The target is Protein FAR1-RELATED SEQUENCE, from Arachis.

Target sequence: MVAQFKTIYGEAVLTTGLTNLEHSAAEAYMKEIYGLVKKEIQVVVALELIKDRSISTTLIYKVYHNENRDRLYTVMYDRNDKNIKCECKRWNSEEIPCRHMFCVMKQEGYKEIPEKLILKR

Starting minibinder: MAKKLSTKERFEDMDRFLDKLEAYLEGKGKSKTYTDLQGNTYRFDDGNQEEINAMLNELMDAEDEQ

Computed backbone of the complex, before any changes:
Amino acid sequence: MVAQFKTIYGEAVLTTGLTNLEHSAAEAYMKEIYGLVKKEIQVVVALELIKDRSISTTLIYKVYHNENRDRLYTVMYDRNDKNIKCECKRWNSEEIPCRHMFCVMKQEGYKEIPEKLILKR
Amino acid sequence: MAKKLSTKERFEDMDRFLDKLEAYLEGKGKSKTYTDLQGNTYRFDDGNQEEINAMLNELMDAEDEQ
Repeated sequence: MVAQFKTIYGEAVLTTGLTNLEHSAAEAYMKEIYGLVKKEIQVVVALELIKDRSISTTLIYKVYHNENRDRLYTVMYDRNDKNIKCECKRWNSEEIPCRHMFCVMKQEGYKEIPEKLILKR
Repeated sequence: MAKKLSTKERFEDMDRFLDKLEAYLEGKGKSKTYTDLQGNTYRFDDGNQEEINAMLNELMDAEDEQ
């Protein structure tokens, strides 16, 4: 399905992608973890994304909340190995992908949460 | 012992790295290395995308040590 685009719309473009990610999370995470992940995914509707630069296979995104443009979060995405890393390091410390990573996943057209972000019990 | 950086300082350092890497890849910069604020030195190798990606991953993975 081709995402529908509008002149000012990350959100309209990404709505279908967020539904796919919530479904993927429901199948991938244990029930108590899923609740936390769902909350992170739901916040993406309020996030904006800037493609800051592209170097080799790596894309650098800046992600911010539409009500707080003063705080930009850097998210690295590598097209070669599909790694996503965010400066906030929530995945590293809590084993939950952060809202900024989900914003990038939606931008890149992910239908499912990557396996490497599901493991760890 | 490596210098501890705030998150802000570390990502400002990453931005400088990216600026220099971009200049190198575009043929404008002559330096083949970057030394970060923690004293780590990275070499830009011509045409080796995997090593460039590895350097970027190391920068993102660096701990604030706090």

Every structure and outcome here is a computed prediction, not a laboratory measurement.

## Candidate 1: three hydrophobic swaps

Does Leu18Phe + Ile52Leu + Leu56Ala make the binder less effective? Yes, it is predicted to bind less well, so the starting design remains the baseline. Position 18 in the binder's first helix grows, while in the second helix 52 changes shape and 56 shrinks. Neither design docks convincingly, so contacts cannot explain the loss.

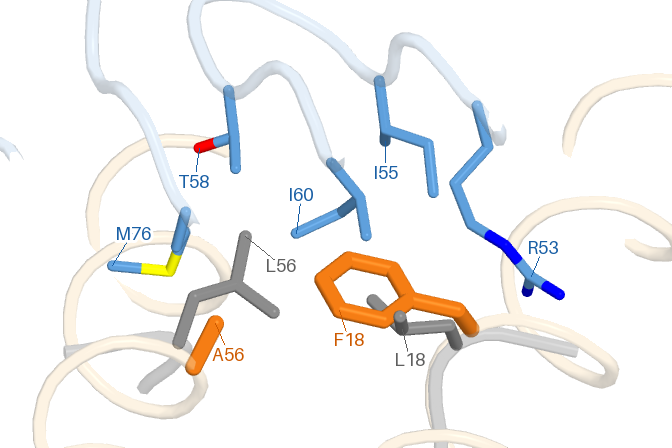
Leu18Phe and Leu56Ala, with old side chains in gray, new ones in orange, and target residues including Arg53, Ile55 and Met76 in blue. Throughout, dashed lines are the polar contacts of just the one model drawn; the text counts only contacts that most of the models share.

## Candidate 2: serine at 57

Is the effect of Asn57Ser on predicted affinity positive, negative or null? About null, and Asn57 stays. With either small polar residue at this second-helix position, the binder's placement is uncertain.

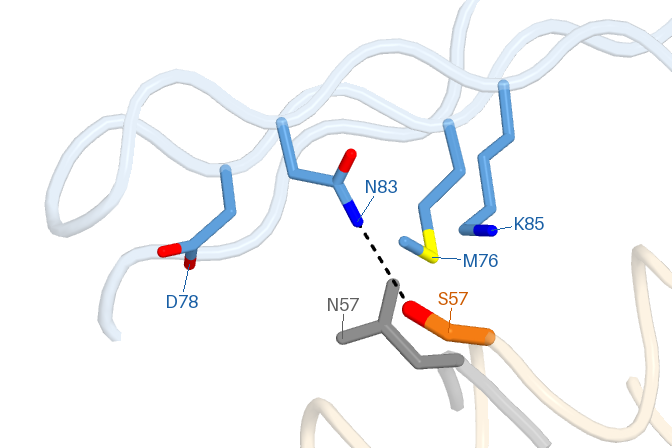
Asn57Ser with target Met76, Asp78, Asn83 and Lys85.

## Candidate 3: a glutamate and two alanines

Is modelled binding worse or better with Asp15Glu + Asn53Ala + Glu63Ala? Neither, and the baseline holds. Lengthening a first-helix acid while trimming polar side chains from the second helix and a loop leaves the docking unresolved.

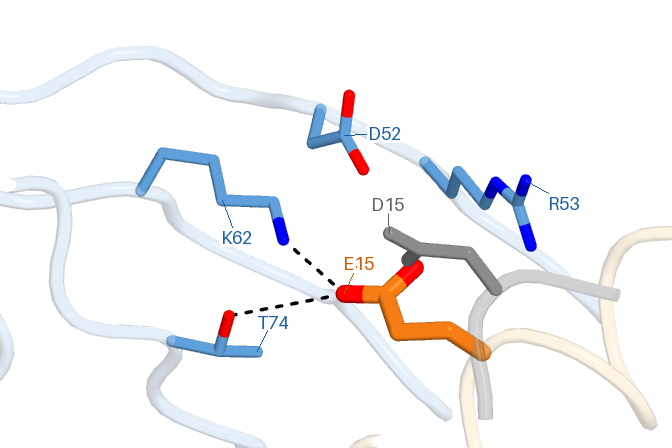
Asp15Glu with target Asp52, Arg53, Lys62 and Thr74.

## Candidate 4: leucines along the first helix

Would Phe11Leu + Asp19Leu + Glu22Leu make a stronger or weaker binder? Weaker, the prediction suggests, so it is dropped. The helix loses a ring and two negative charges, but neither complex is reliable enough to show what matters.

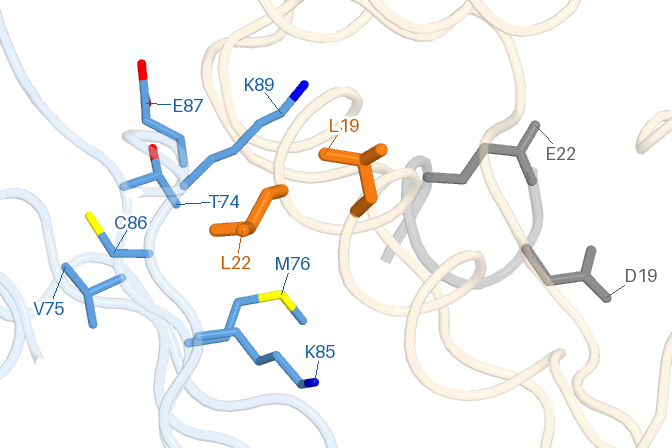
Glu22Leu and Asp19Leu with target Thr74, Met76, Lys85 and Glu87, the old binder overlaid on the new pose.

## Candidate 5: alanine at 61

Does Asp61Ala hurt or help? It hurts predicted binding, and Asp61 stays. This second-helix acid may be useful, though neither model settles on a partner for it.

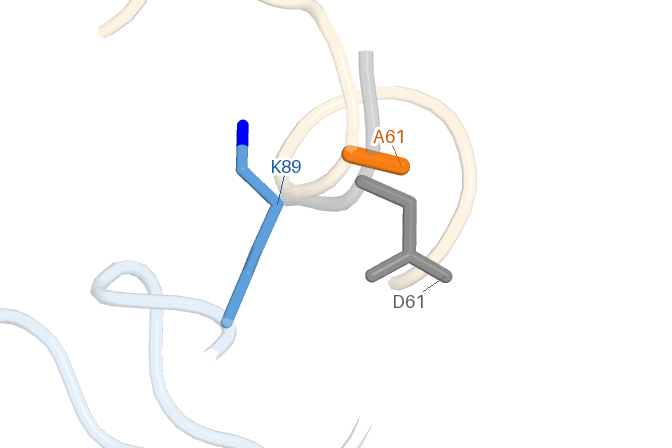
Asp61Ala with target Lys89, the old binder overlaid on the new pose.

## Candidate 6: methionine at 11

Does Phe11Met render the binder less effective? No, it is predicted to be more effective, and becomes the baseline. The binder now has a credible placement, with Met11 in its first helix resting against target Thr74 and Glu87. A flexible chain may fit there more easily than a rigid ring.

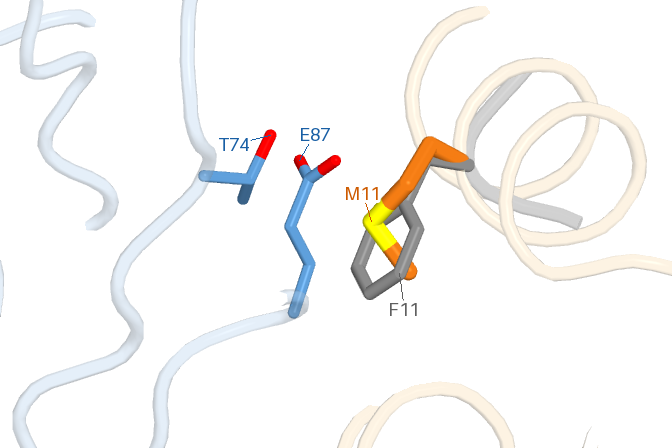
Phe11Met with target Thr74 and Glu87.

## Candidate 7: leucine at 49

Is the computed effect of Gln49Leu positive, negative or null? Essentially null, so it is not kept. Gln49, in the second helix, hydrogen-bonds to target Ser56, whereas leucine only grazes Ile55 and Ser56. That bond appears dispensable.

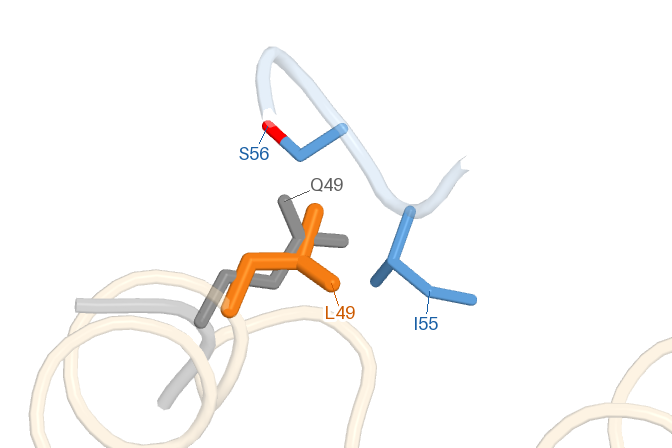
Gln49Leu with target Ile55 and Ser56.

## Candidate 8: isoleucine at 61

Is predicted binding worse or better with Asp61Ile? Worse, and the baseline stands. Asp61 lies against target Lys85 and forms a salt bridge with it, alongside a backbone hydrogen bond to Lys89. Isoleucine cannot pair with a charge, which may be why the docking becomes uncertain.

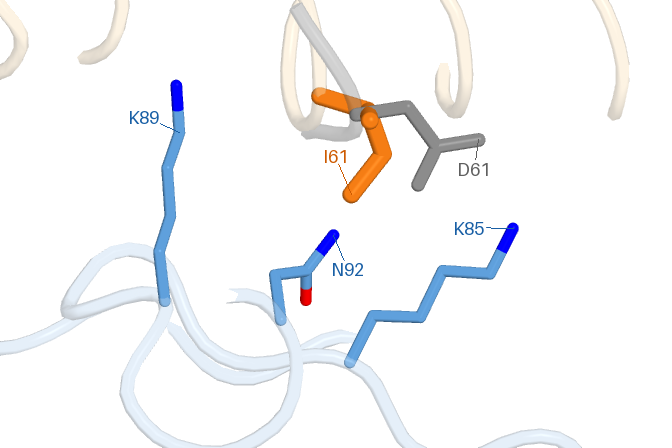
Asp61Ile with target Lys85, Lys89 and Asn92.

## Candidate 9: lysine at 53

Would Asn53Lys give a stronger or weaker binder? Stronger, by prediction, and it is carried forward. This second-helix position trades a hydrogen bond to target Thr58 for packing against Asp78 and salt bridges with Asp78 and Asp81. A positive charge plausibly suits that acidic patch.

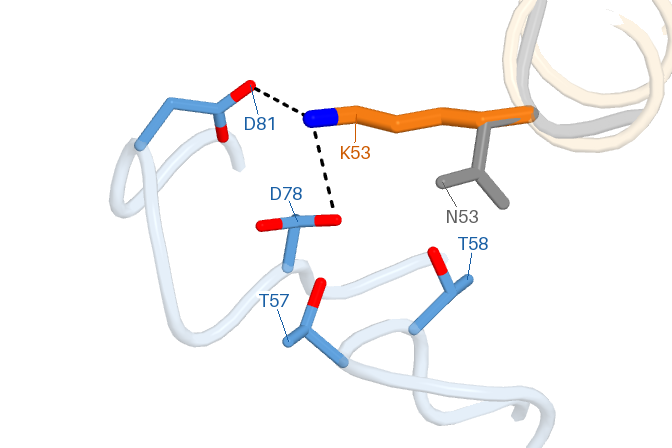
Asn53Lys with target Thr58, Asp78 and Asp81.

## Candidate 10: positions 7, 11 and 48

Does Thr7Ile + Met11Phe + Asn48Asp hurt or help? It hurts predicted binding badly and is discarded. In the baseline, first-helix Thr7 and Met11 both lean on target Glu87, while loop residue Asn48 has no lasting partner. The variant has no dependable placement. Restoring Phe11 is a natural suspect after candidate 6, but the other mutations may contribute.

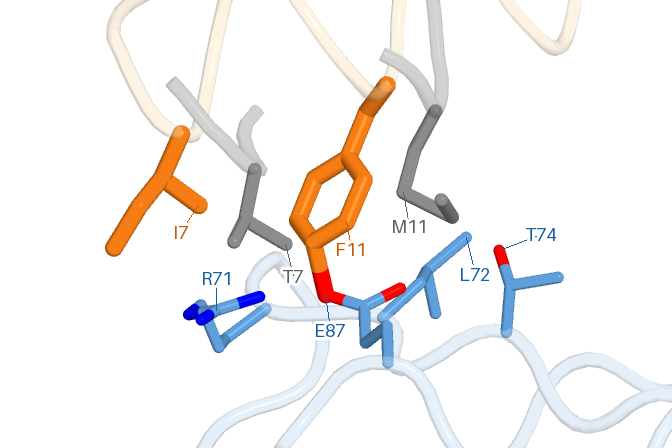
Met11Phe and Thr7Ile with target Arg71, Leu72, Thr74 and Glu87.

## Candidate 11: alanine at 14

Does Met14Ala make the binder less effective? Yes, far less in the prediction, so Met14 stays. This first-helix residue only brushes target Ile60 and Thr74, yet with alanine the binder no longer docks clearly. Such light contacts do not explain so large a loss.

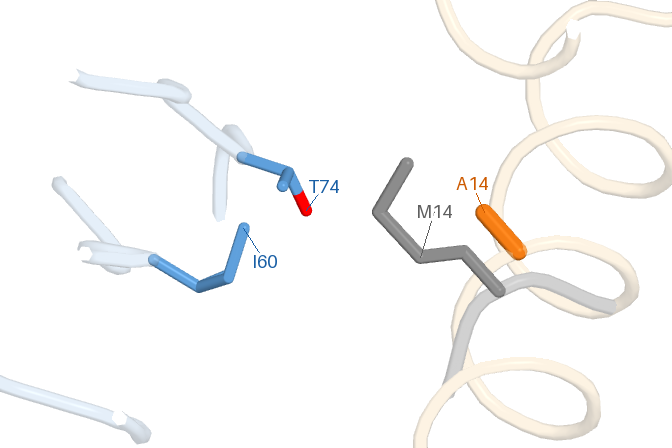
Met14Ala with target Ile60 and Thr74.

## Candidate 12: positions 31, 57 and 61

Is Ser31Val + Asn57His + Asp61Asn positive, negative or neutral for predicted affinity? Strongly negative, and it is dropped. Loop residue Ser31 has no regular target contact, but Asn57 touches target Met76 and hydrogen-bonds to Lys85, the salt-bridge partner of Asp61. The variant cannot be placed reliably. Losing that charge would fit the earlier results at 61, though it is not isolated here.

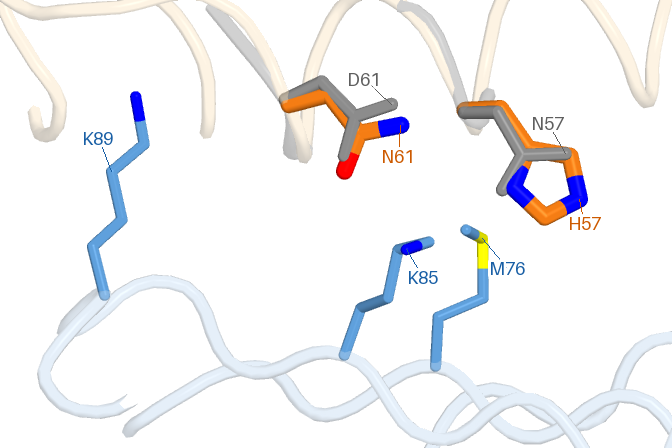
Asp61Asn and Asn57His with target Met76, Lys85 and Lys89.

## Candidate 13: two methionines and a tryptophan

Is modelled binding worse or better with Leu18Met + Leu21Met + Asn57Trp? Better, and all three enter the baseline. Where Asn57 reaches target Met76 and Lys85, tryptophan spreads over Thr58, Met76, Tyr77, Asp78, Asn83 and Lys85, and hydrogen-bonds to Thr58. Its broad ring seems suited to lying across these strands, although it cannot take sole credit.

In the first helix, Met18 keeps its contact with target Arg53, but both methionines engage Ile55 less than the leucines do. Elsewhere, binder Met14 picks up target Met76, while binder Lys53 loses its bridge to Asp81.

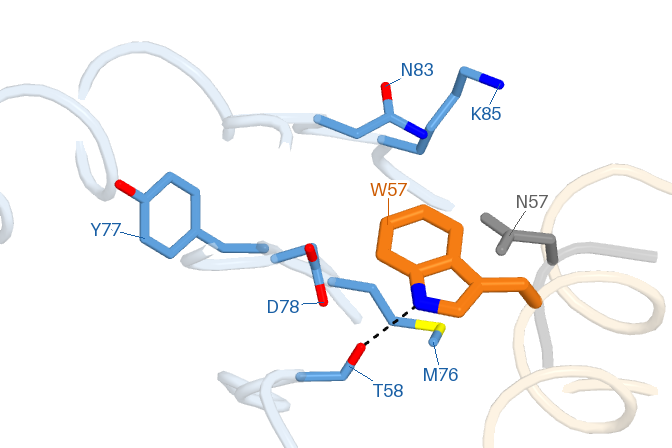
Asn57Trp with target Thr58, Met76, Tyr77, Asp78, Asn83 and Lys85.

## Candidate 14: arginine at 53

Would Lys53Arg bind more strongly or more weakly? Neither; the predictions are about equal, and lysine stays. Both residues contact target Thr58 and form a salt bridge with Asp78. Exchanging a hydrogen bond to target Thr57 for contact with Ile55 seems to make little difference.

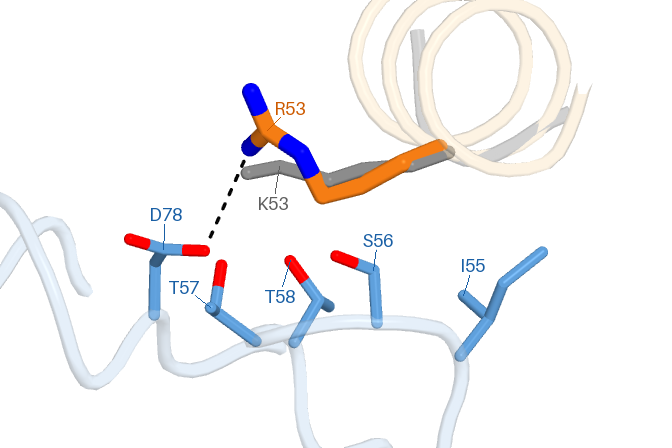
Lys53Arg with target Ile55, Thr57, Thr58 and Asp78.

## Candidate 15: positions 7, 21 and 53

Does Thr7Met + Met21Gln + Lys53Arg hurt or help? It hurts computed binding and is set aside. Met7 adds target Lys89 to threonine's Glu87 contact, Gln21 skims Ile55 as methionine does, and Arg53 retains the Asp78 bridge. These contacts offer no clear cause. Since Lys53Arg alone is neutral, suspicion falls on positions 7 and 21, or on the combination.

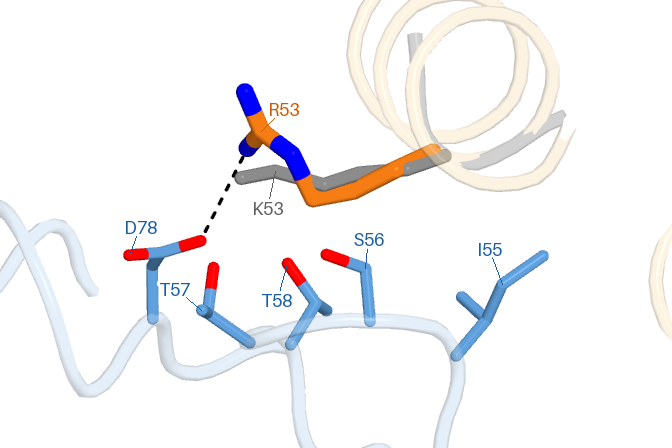
Lys53Arg with target Ile55, Ser56, Thr58 and Asp78.

## Candidate 16: positions 14, 53 and 60

Does Met14Gln + Lys53His + Met60Leu leave the binder less effective? No, it is predicted to be far more effective, and becomes the baseline. Gln14 gives up methionine's contact with target Met76, and His53 meets Asp78 through a hydrogen bond instead of a salt bridge. Leu60, in the second helix, covers the same target residues as Met60 (Thr74, Met76, Lys85, Cys86 and Glu87) and keeps the backbone hydrogen bond to Lys89.

Those local changes hardly explain the gain, but the first helix also finds new partners. Binder Thr7 shifts from target Glu87 to Arg71, and binder Arg10 forms a salt bridge with Glu87, leaving the like-charged Lys89 though approaching Arg71. This rearrangement may help, but no single mutation can be credited.

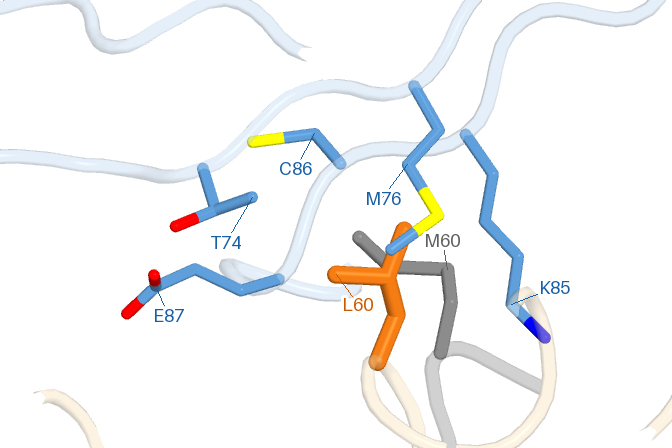
Met60Leu with target Thr74, Met76, Lys85, Cys86 and Glu87.

## Candidate 17: revisiting 7, 21 and 53

Is the effect of Thr7Met + Met21Gln + His53Arg on predicted affinity positive, negative or null? Sharply negative, so the baseline holds. Position 7 moves from target Arg71 to Glu87 and Lys89, position 21 lets go of Ile55, and Arg53 forms a salt bridge with Asp78. Meanwhile, binder Arg10 loses its bridge to Glu87 and Met11 leaves target Lys62. Undoing much of the first helix's new arrangement may account for the drop.

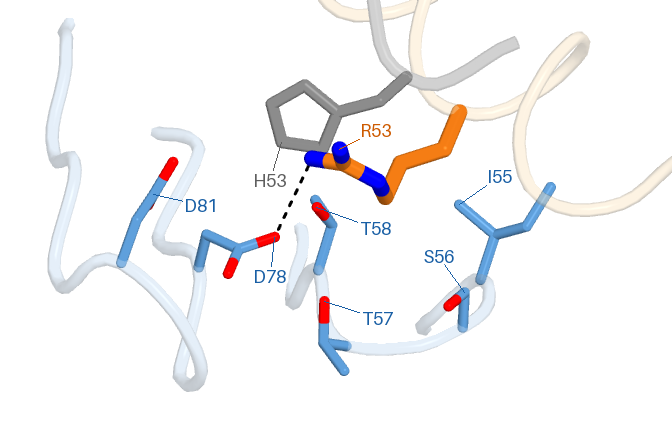
His53Arg with target Ile55, Thr58, Asp78 and Asp81.

## Candidate 18: positions 7, 26 and 61

Is expected binding worse or better with Thr7Met + Glu26Ala + Asp61Asn? Much worse, and none is kept. First-helix Glu26 has no consistent partner, but Thr7 rests on target Arg71 and Asp61 pairs with Lys85. The variant's docking is uncertain, and disturbing either contact could be responsible.

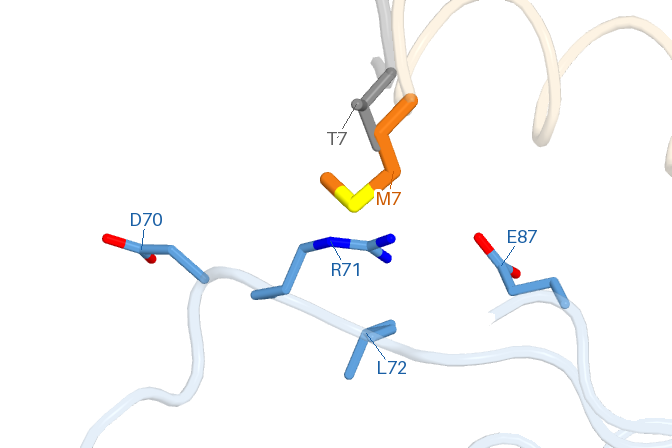
Thr7Met with target Asp70, Arg71, Leu72 and Glu87.

## Candidate 19: three first-helix acids

Would Asp15Glu + Asp19Gln + Glu22Gln be a stronger or weaker binder? Weaker, according to the prediction, and it is not adopted. All three original acids form salt bridges with target Arg53. Glu15 keeps that bridge but loses another to Lys62, Gln19 scarcely reaches Arg53, and Gln22 turns to Ile55 and the backbone of Ser54. The reduced charge pairing probably outweighs these new contacts.

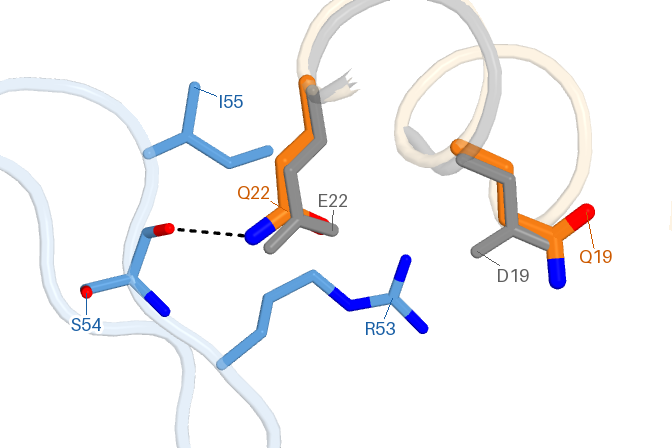
Glu22Gln and Asp19Gln with target Arg53, Ser54 and Ile55.

## What the predictions favor

The best design is candidate 16, predicted to bind far better than the start. It carries Phe11Met + Met14Gln + Leu18Met + Leu21Met + Asn53His + Asn57Trp + Met60Leu.

Final sequence: MAKKLSTKERMEDQDRFMDKMEAYLEGKGKSKTYTDLQGNTYRFDDGNQEEIHAMLWELLDAEDEQ

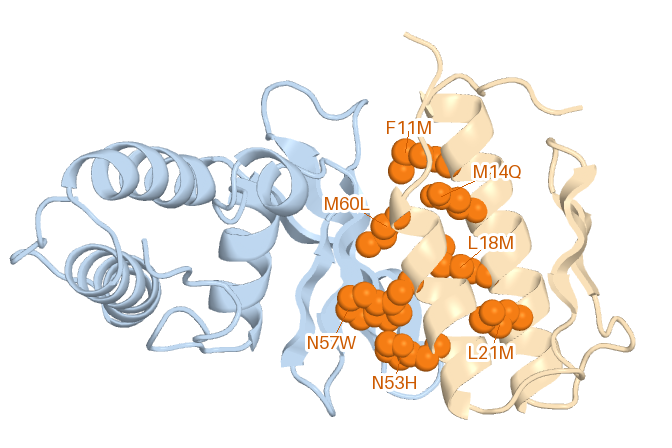
The final complex, with the target in pale blue, the binder in pale orange, and side chains that differ from the start as orange spheres.

The predictions favor hydrophobic side chains laid across the target's strands. Binder Leu56, Trp57 and Leu60 gather around target Met76, while Met18 and Met21 cover Ile55, although none of these binder choices is tested alone. At position 11, a single mutation shows flexible methionine is preferred to phenylalanine.

Around that core, they favor matched polar partners: binder acids at 15, 19 and 22 for target Arg53, Asp61 for target Lys85, and Arg10 for target Glu87. Binder position 53 seems to want a side chain that can bond to target Asp78. Lysine beats asparagine, arginine matches lysine, and histidine serves in the best design.

The clearest things to avoid are replacing Asp61 with an uncharged residue and cutting position 14 down to alanine. Hydrophobic replacements for Thr7, glutamine at 21, and neutral residues at 19 and 22 also accompany weaker predicted binding, though always alongside other mutations.